The target was dihydrofolate reductase from Fusobacteriaceae.

Target sequence: MISLIVAFDENRVIGKNNKLPWNIPEDMEKFKKATMGNIIIMGRNTFEGIGRPLPGRINIVITKDESFHYKGVEVFHSVEEALEEALKLGKEVFFIGGESIYRQVADLVDKFYISYIHGKYDGDSYFPEISLSNFQIIKEEIYDDFIYKEYEKNTLAL

Starting minibinder sequence: MEKREKEFIVKDKNGNPFVVPFIYSLEEYARLVNEFVKTDDREELVDFIYGLIWWDVVLPRAYELSQKLDDSAIRELKRQIDELAEEMLDEILQ

This is the structural model for those sequences.
């Protein structure tokens, strides 16, 4: 299963200087629960914003920098290479950002985990416009600071 | 589940005390260690706990911390997190 997990605000901001511009612990807990025990795939800039490999997950970084290495991180040079190896492991695969990675994988995703963050933050990185017309909402949770939704591909597609 | 409280205290860019609170369950951390760490190596066990604290304390506030703390304060925060991870492992192994 190929999944995408993202949080973005009312202007579709996902980050500033490779970091989340908000502090919403409930959203971070949703992320942890969804990804723990599974595979996360991210771009180099997202990894540097996090600052270390996330525990309890297989950490994959995509970068064109052939000299990049980090203990506890598997490195690939394209989405295609990373995904090919990740799918062999028999675990759910989560693309976790950033903007360039999301744009490249949008058509490959089977499930979206989306947090709609209330408000408008100053940011330099955005979630691309992606059609969800072939997906249905299978979970919705309303919090003070965000609305959380899970989307799966329609099983009625012929 | 019983909660514990920790305050990480560093200096902000103006030299004033800056407090980073952390409320956690040792039982939850012990459960995650037991589920996901397959080694008796102390260094790997401590690193796993350090990573969980980093997730719970630093990542949710990363932008705020980057604005208020210089590199020296961030290094001191990391040292205090490492110290707590060592203490938590000692308690988990009891």
């Amino acid at each position: 299963m190929i999944s995408l997990i993202v949080a973005f605000d009312e202007n579709r901001v996902i980050g500033k200087n490779n970091k989340l511009p908000w502090n919403i612990p409930e959203d971070m807990e949703k992320f942890k629960k969804a990804t723990m025990g599974n595979i996360i795939i991210m771009g180099r800039n997202t990894f540097e914003g996090i600052g270390r490999p996330l525990p309890g997950r297989i950490n994959i970084v995509i970068t064109k920098d052939e000299s990049f290495h980090y203990k506890g991180v598997e490195v690939f040079h394209s989405v295609e290479e990373a995904l090919e190896e990740a799918l062999k492991l028999g675990k759910e695969v989560f693309f976790i950002g950033g903007e360039s990675i999301y744009r490249q994988v949008a058509d490959l995703v089977d499930k979206f985990y989306i947090s709609y963050i209330h408000g408008k933050y100053d940011g330099d990185s955005y979630f691309p416009e992606i059609s969800l017309s072939n997906f249905q909402i299978i979970k919705e949770e309303i919090y003070d600071d965000f609305i959380y939704k899970e989307y799966e591909k329609n099983t009625l597609a012929l | 589940m019983e909660k514990r409280e920790k305050e990480f205290i560093v200096k902000d860019k103006n030299g004033n005390p800056f407090v980073v609170p952390f409320i956690y369950s040792l039982e939850e951390y012990a459960r995650l260690v037991n589920e996901f760490v397959k080694t008796d190596d102390r260094e790997e066990l401590v690193d796993f706990i350090y990573g969980l604290i980093w997730w719970d304390v630093v990542l949710p506030r990363a932008y705020e911390l980057s604005q208020k703390l210089d590199d020296s304060a961030i290094r001191e925060l990391k040292r205090q997190i490492d110290e707590l991870a060592e203490e938590m492992l000692d308690e988990i192994l009891q």

All structures and outcomes below were computational predictions, not laboratory measurements.

The first mutant, W54A, replaced Trp54 in binder helix 2, which hydrogen-bonded to the backbone of target Ile50 and lay against target Arg52. Its predicted binding was far weaker than that of the starting design, which remained the incumbent. No reliable bound arrangement emerged, plausibly because alanine offered neither the indole's hydrogen-bond donor nor its broad surface.

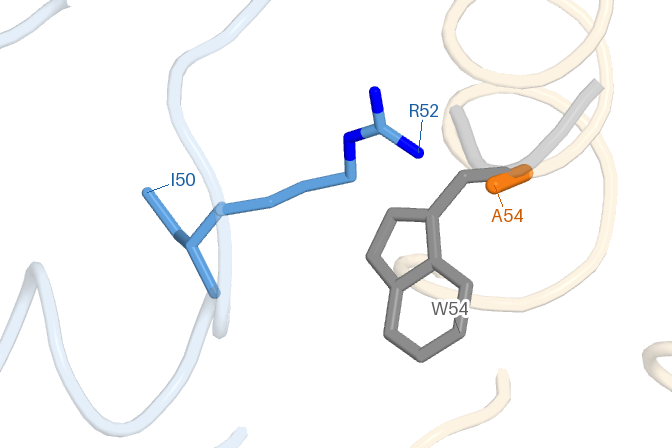
W54A near target Ile50 and Arg52, with the old side chain gray, the new one orange and target residues blue. In every panel, a dashed line is a polar contact in that particular model; the text goes by what most predictions agree on, which may be fewer bonds.

W54M placed methionine at the same site, beside target Ile50 and Arg52. Modelled recognition was poorer than in the incumbent, and the complex was again uncertain. The milder loss suggested that a long nonpolar side chain could replace some of the indole's packing, though not its hydrogen bond.

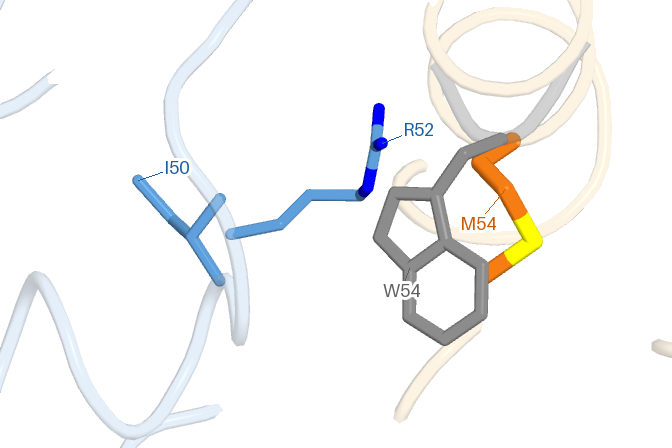
W54M beside target Ile50 and Arg52.

Y63L altered Tyr63 in binder helix 3, which rested on target Lys16 and Pro21. The substitution was expected to leave binding about the same and was not kept. Leu63 still met Lys16 but not Pro21, and binder Phe36 lost target Gly56, suggesting that these lost contacts mattered little.

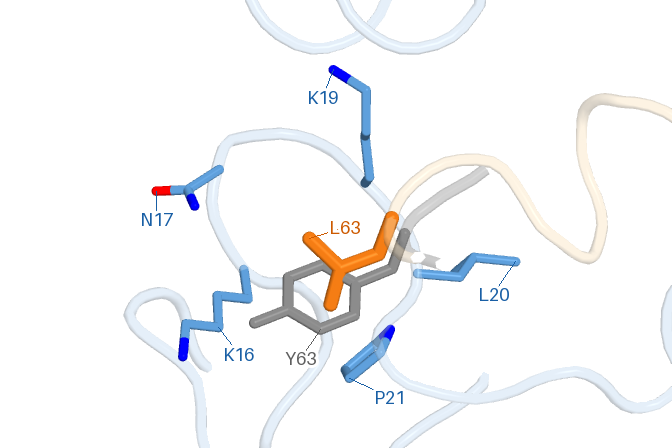
Y63L with target Lys16, Lys19 and Pro21.

G51I added a side chain at Gly51 in binder helix 2, which only grazed target Arg52 and Pro55. Predicted binding moved sharply downward. The binder could not be placed with confidence, perhaps because glycine had allowed a close approach of the helix that isoleucine obstructed.

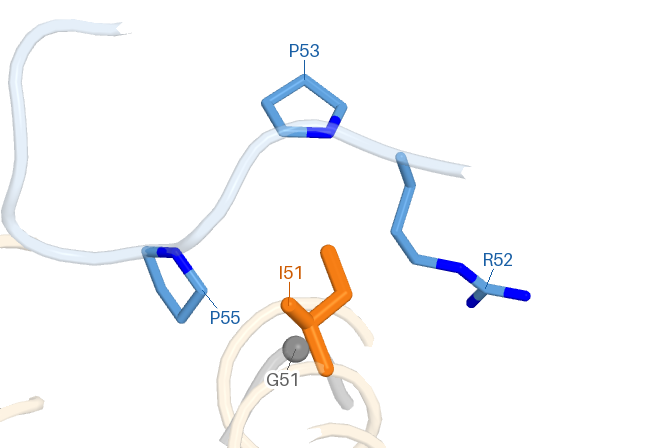
G51I facing target Arg52, Pro53 and Pro55.

G51V put valine in place of the same glycine, next to target Arg52 and Pro55. This mutant's computed binding was much weaker than the incumbent's. It too lacked a dependable model, so even a smaller branched side chain appeared too bulky.

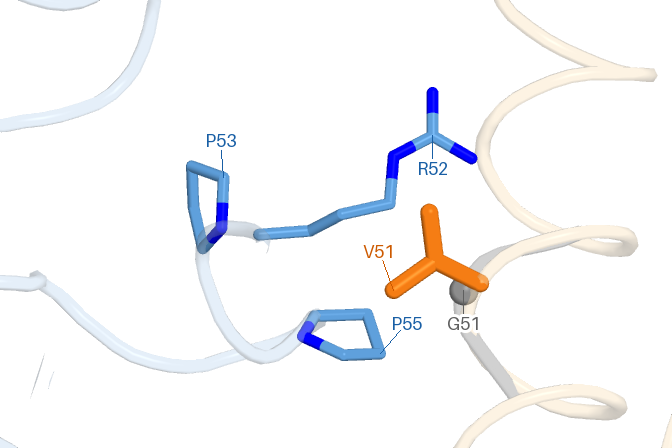
G51V facing target Arg52, Pro53 and Pro55.

R61N changed Arg61, which lay against target Asn23 from the binder loop between helices 2 and 3. Predicted recognition was greatly improved, and the mutant became the incumbent. Asn61 hydrogen-bonded to Asn23, suggesting that a short amide suited this partner better than a long, charged side chain. Elsewhere, binder Glu28 came near target Glu29, while binder Phe36, Tyr50 and Tyr63 lost target Gly56, Arg52 and Pro21, respectively.

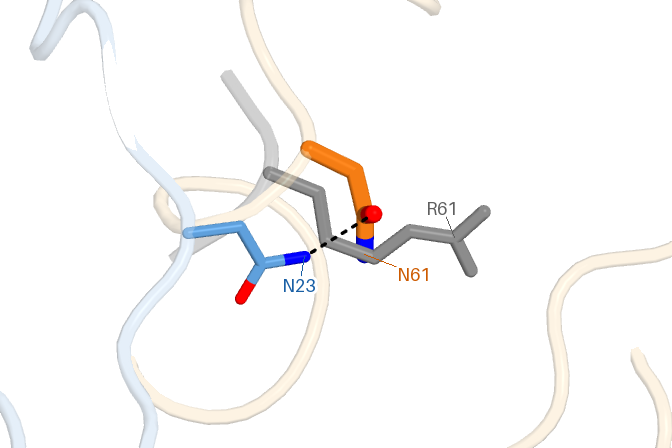
R61N beside target Asn23.

L59V shortened Leu59 in the same binder loop, which in this incumbent touched target Ile50. The substitution was expected to improve binding and was carried forward with R61N. Val59 contacted target Met28 as well as Ile50, and binder Tyr63 gained target Lys19. The compact, branched valine probably fitted better between the two hydrophobic target residues.

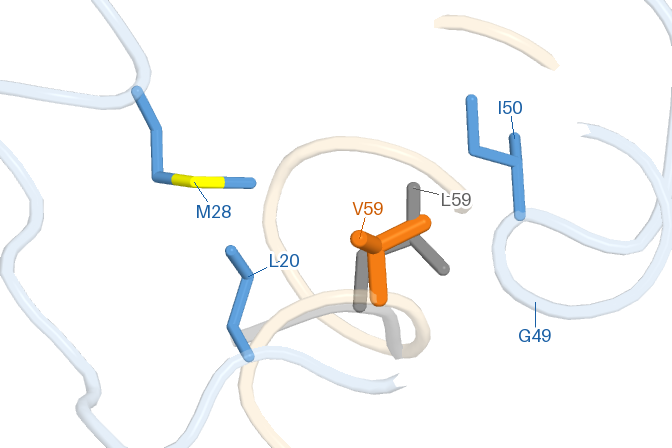
L59V among target Leu20, Met28, Gly49 and Ile50.

N61Q lengthened binder Asn61, the hydrogen-bond partner of target Asn23, by one methylene. The computed direction of binding was downward. Gln61 made only glancing contact with Asn23, implying that the amide needed to sit at a particular distance from the backbone.

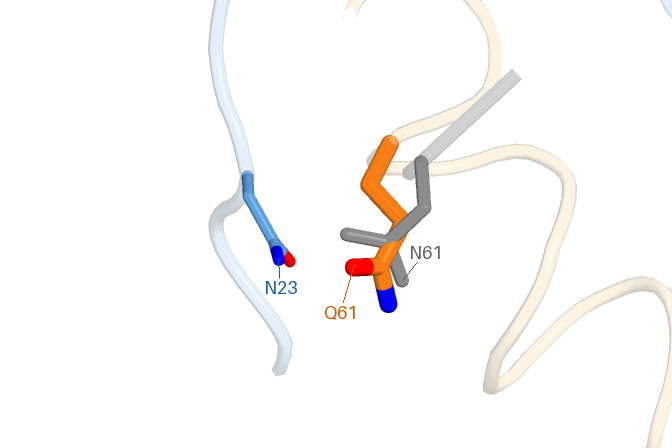
N61Q beside target Asn23.

E28R reversed the charge of Glu28 in binder helix 1, which sat near the likewise negative target Glu29. The mutant was predicted to bind far more weakly than the incumbent. Arg28 formed a salt bridge with Glu29 but approached the positive target Lys32. Although binder Phe36 regained target Gly56, target Met28 lost both its contact with binder Val59 and the backbone hydrogen bond it had by then acquired with binder Trp55. The new repulsion and these losses may have outweighed the salt bridge.

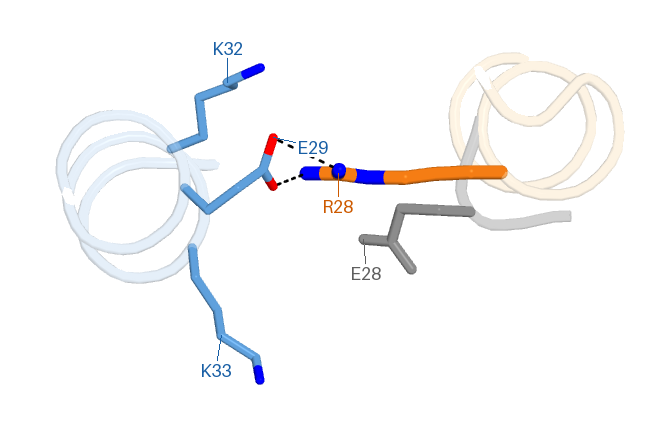
E28R near target Glu29, Lys32 and Lys33.

N61D exchanged the amide of binder Asn61, hydrogen-bonded to target Asn23, for a similarly sized carboxylate. Modelled recognition was poorer than in the incumbent. Asp61 kept the hydrogen bond, while binder Tyr63 lost target Lys19. That loss, or the cost of partly shielding a charge from water, could have been responsible.

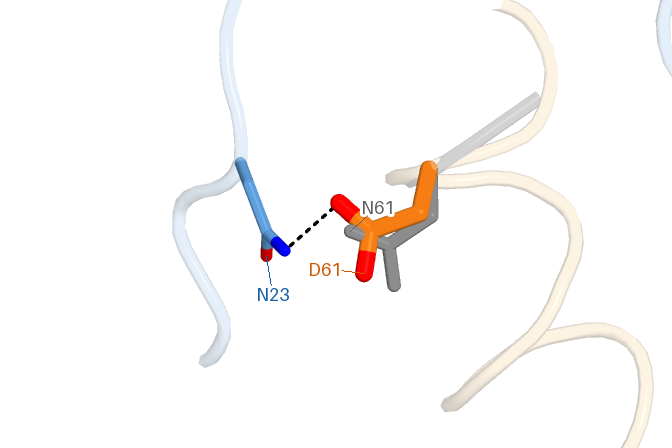
N61D beside target Asn23.

V59F introduced an aromatic ring at binder Val59, between target Met28 and Ile50. The substitution was expected to compromise binding severely. Phe59 retained both partners and also reached target Leu20 and Gly49. Wider contact was thus no guarantee of a better fit, and the ring may have crowded the site.

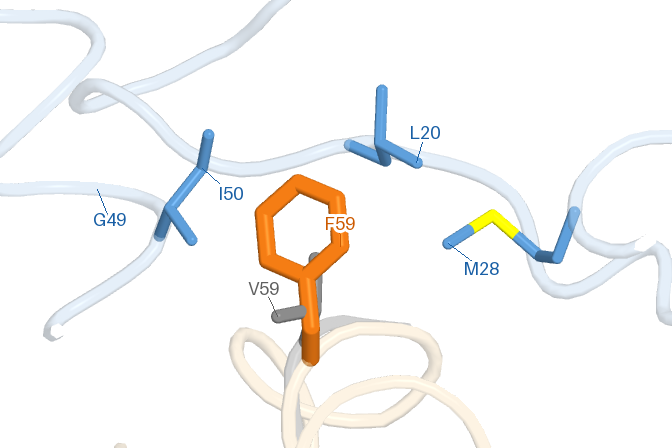
V59F among target Leu20, Met28, Gly49 and Ile50.

G51K placed a flexible, positive side chain at binder Gly51, which skimmed target Arg52 and Pro55. Predicted binding fell steeply, and no trustworthy complex was obtained. Repulsion from Arg52 was possible, but the similar results with isoleucine and valine pointed to lack of room as the shared cause.

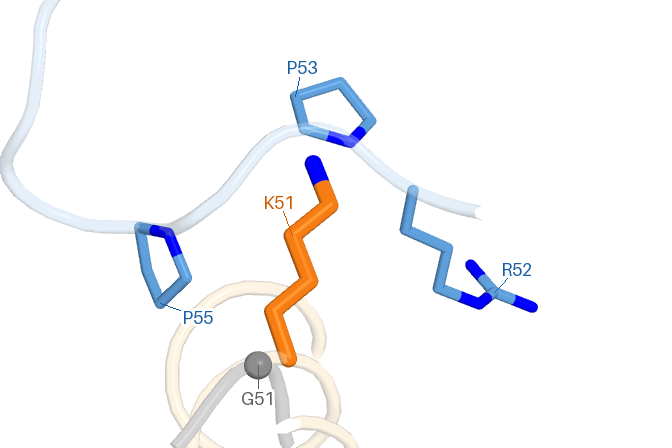
G51K facing target Arg52, Pro53 and Pro55.

W55M replaced Trp55 in binder helix 2, which nestled against target Met28, Phe31, Lys32 and Leu54 and hydrogen-bonded to the Met28 backbone. The mutant's computed binding was weaker than the incumbent's. Met55 reached target Arg57 but gave up Phe31 and the hydrogen bond, and binder Val59 lost Met28. The site seemed to prefer the indole's combination of a flat surface and a donor.

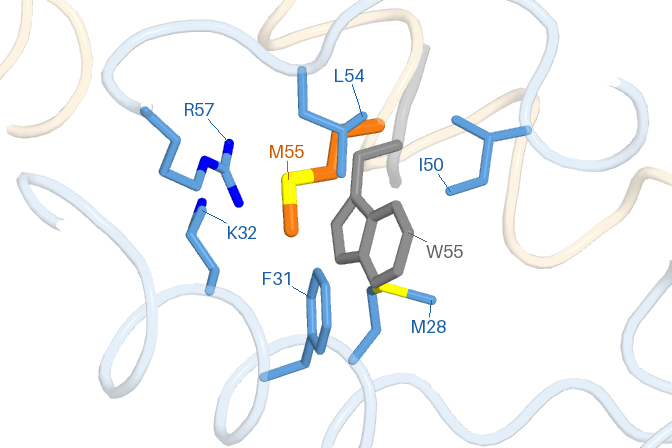
W55M with target Met28, Phe31, Lys32, Leu54 and Arg57.

F48L altered Phe48 in binder helix 2, which lay on target Pro55. Predicted recognition was much poorer than in the incumbent. Leu48 still touched Pro55, so the contacts alone did not explain the drop. Aromatic rings often stack favorably on proline, an interaction that leucine may have been unable to match.

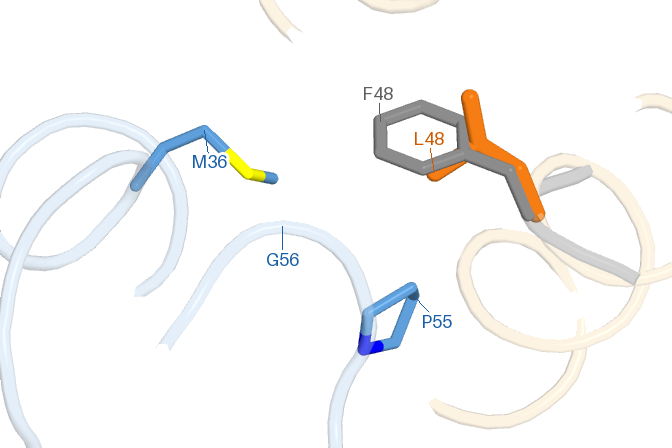
F48L with target Met36, Pro55 and Gly56.

Y63W enlarged binder Tyr63, which now rested on target Lys19. Binding was expected to be essentially unchanged, and the incumbent was retained. Trp63 kept Lys19 and added target Asn17, a contact that apparently brought little net benefit.

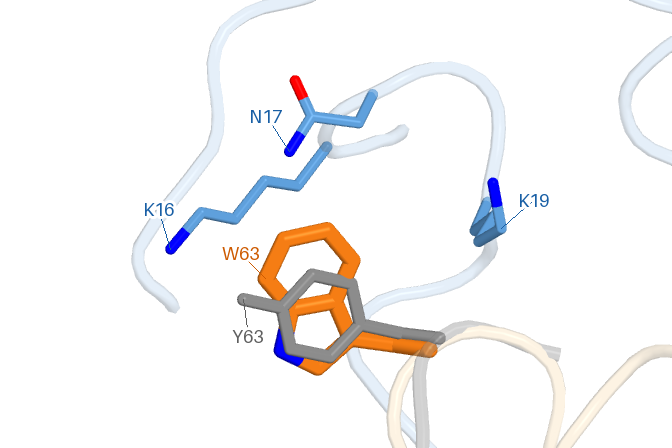
Y63W with target Lys16, Asn17 and Lys19.

Y63D replaced the same binder tyrosine, lying against target Lys19, with a short acidic residue. Modelled binding shifted strongly downward. Asp63 scarcely reached Lys19 despite their opposite charges, and binder Trp55 lost its hydrogen bond to the target Met28 backbone. Since leucine and tryptophan had been tolerated, the position probably needed nonpolar bulk.

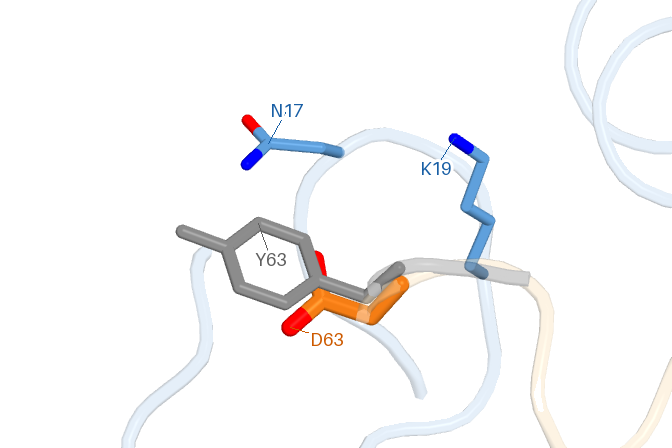
Y63D with target Asn17 and Lys19.

The best design overall carried R61N and L59V. Its interface was modelled with confidence, and its predicted binding was far better than that of the starting design.

Final sequence: MEKREKEFIVKDKNGNPFVVPFIYSLEEYARLVNEFVKTDDREELVDFIYGLIWWDVVVPNAYELSQKLDDSAIRELKRQIDELAEEMLDEILQ

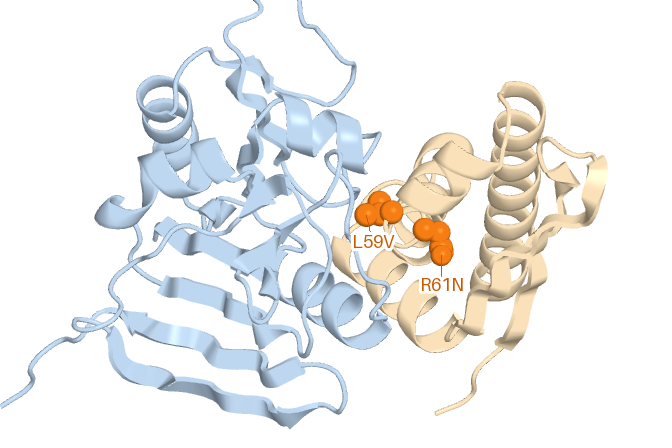
The final complex, with the target pale blue, the binder pale orange and the L59V and R61N side chains as orange spheres.

The predictions favored a binder anchored by aromatic residues on helix 2: Phe48 on target Pro55, Trp54 at target Ile50 and Arg52, and Trp55 among target Met28, Phe31, Lys32 and Leu54, with both tryptophans hydrogen-bonding to the target backbone. Glycine was preferred at binder position 51, probably for close approach. In the following binder loop, they favored a compact valine at 59 between target Met28 and Ile50, and a short, neutral amide at 61 to pair with target Asn23. Binder position 63 accepted several large aromatic or aliphatic side chains.

The predictions disfavored replacing the helix 2 anchors with aliphatic residues, adding bulk at 51, a phenyl ring at 59, longer or charged side chains at 61, and aspartate at 63. They also disfavored arginine at binder position 28, where a salt bridge to target Glu29 came with a like charge beside target Lys32.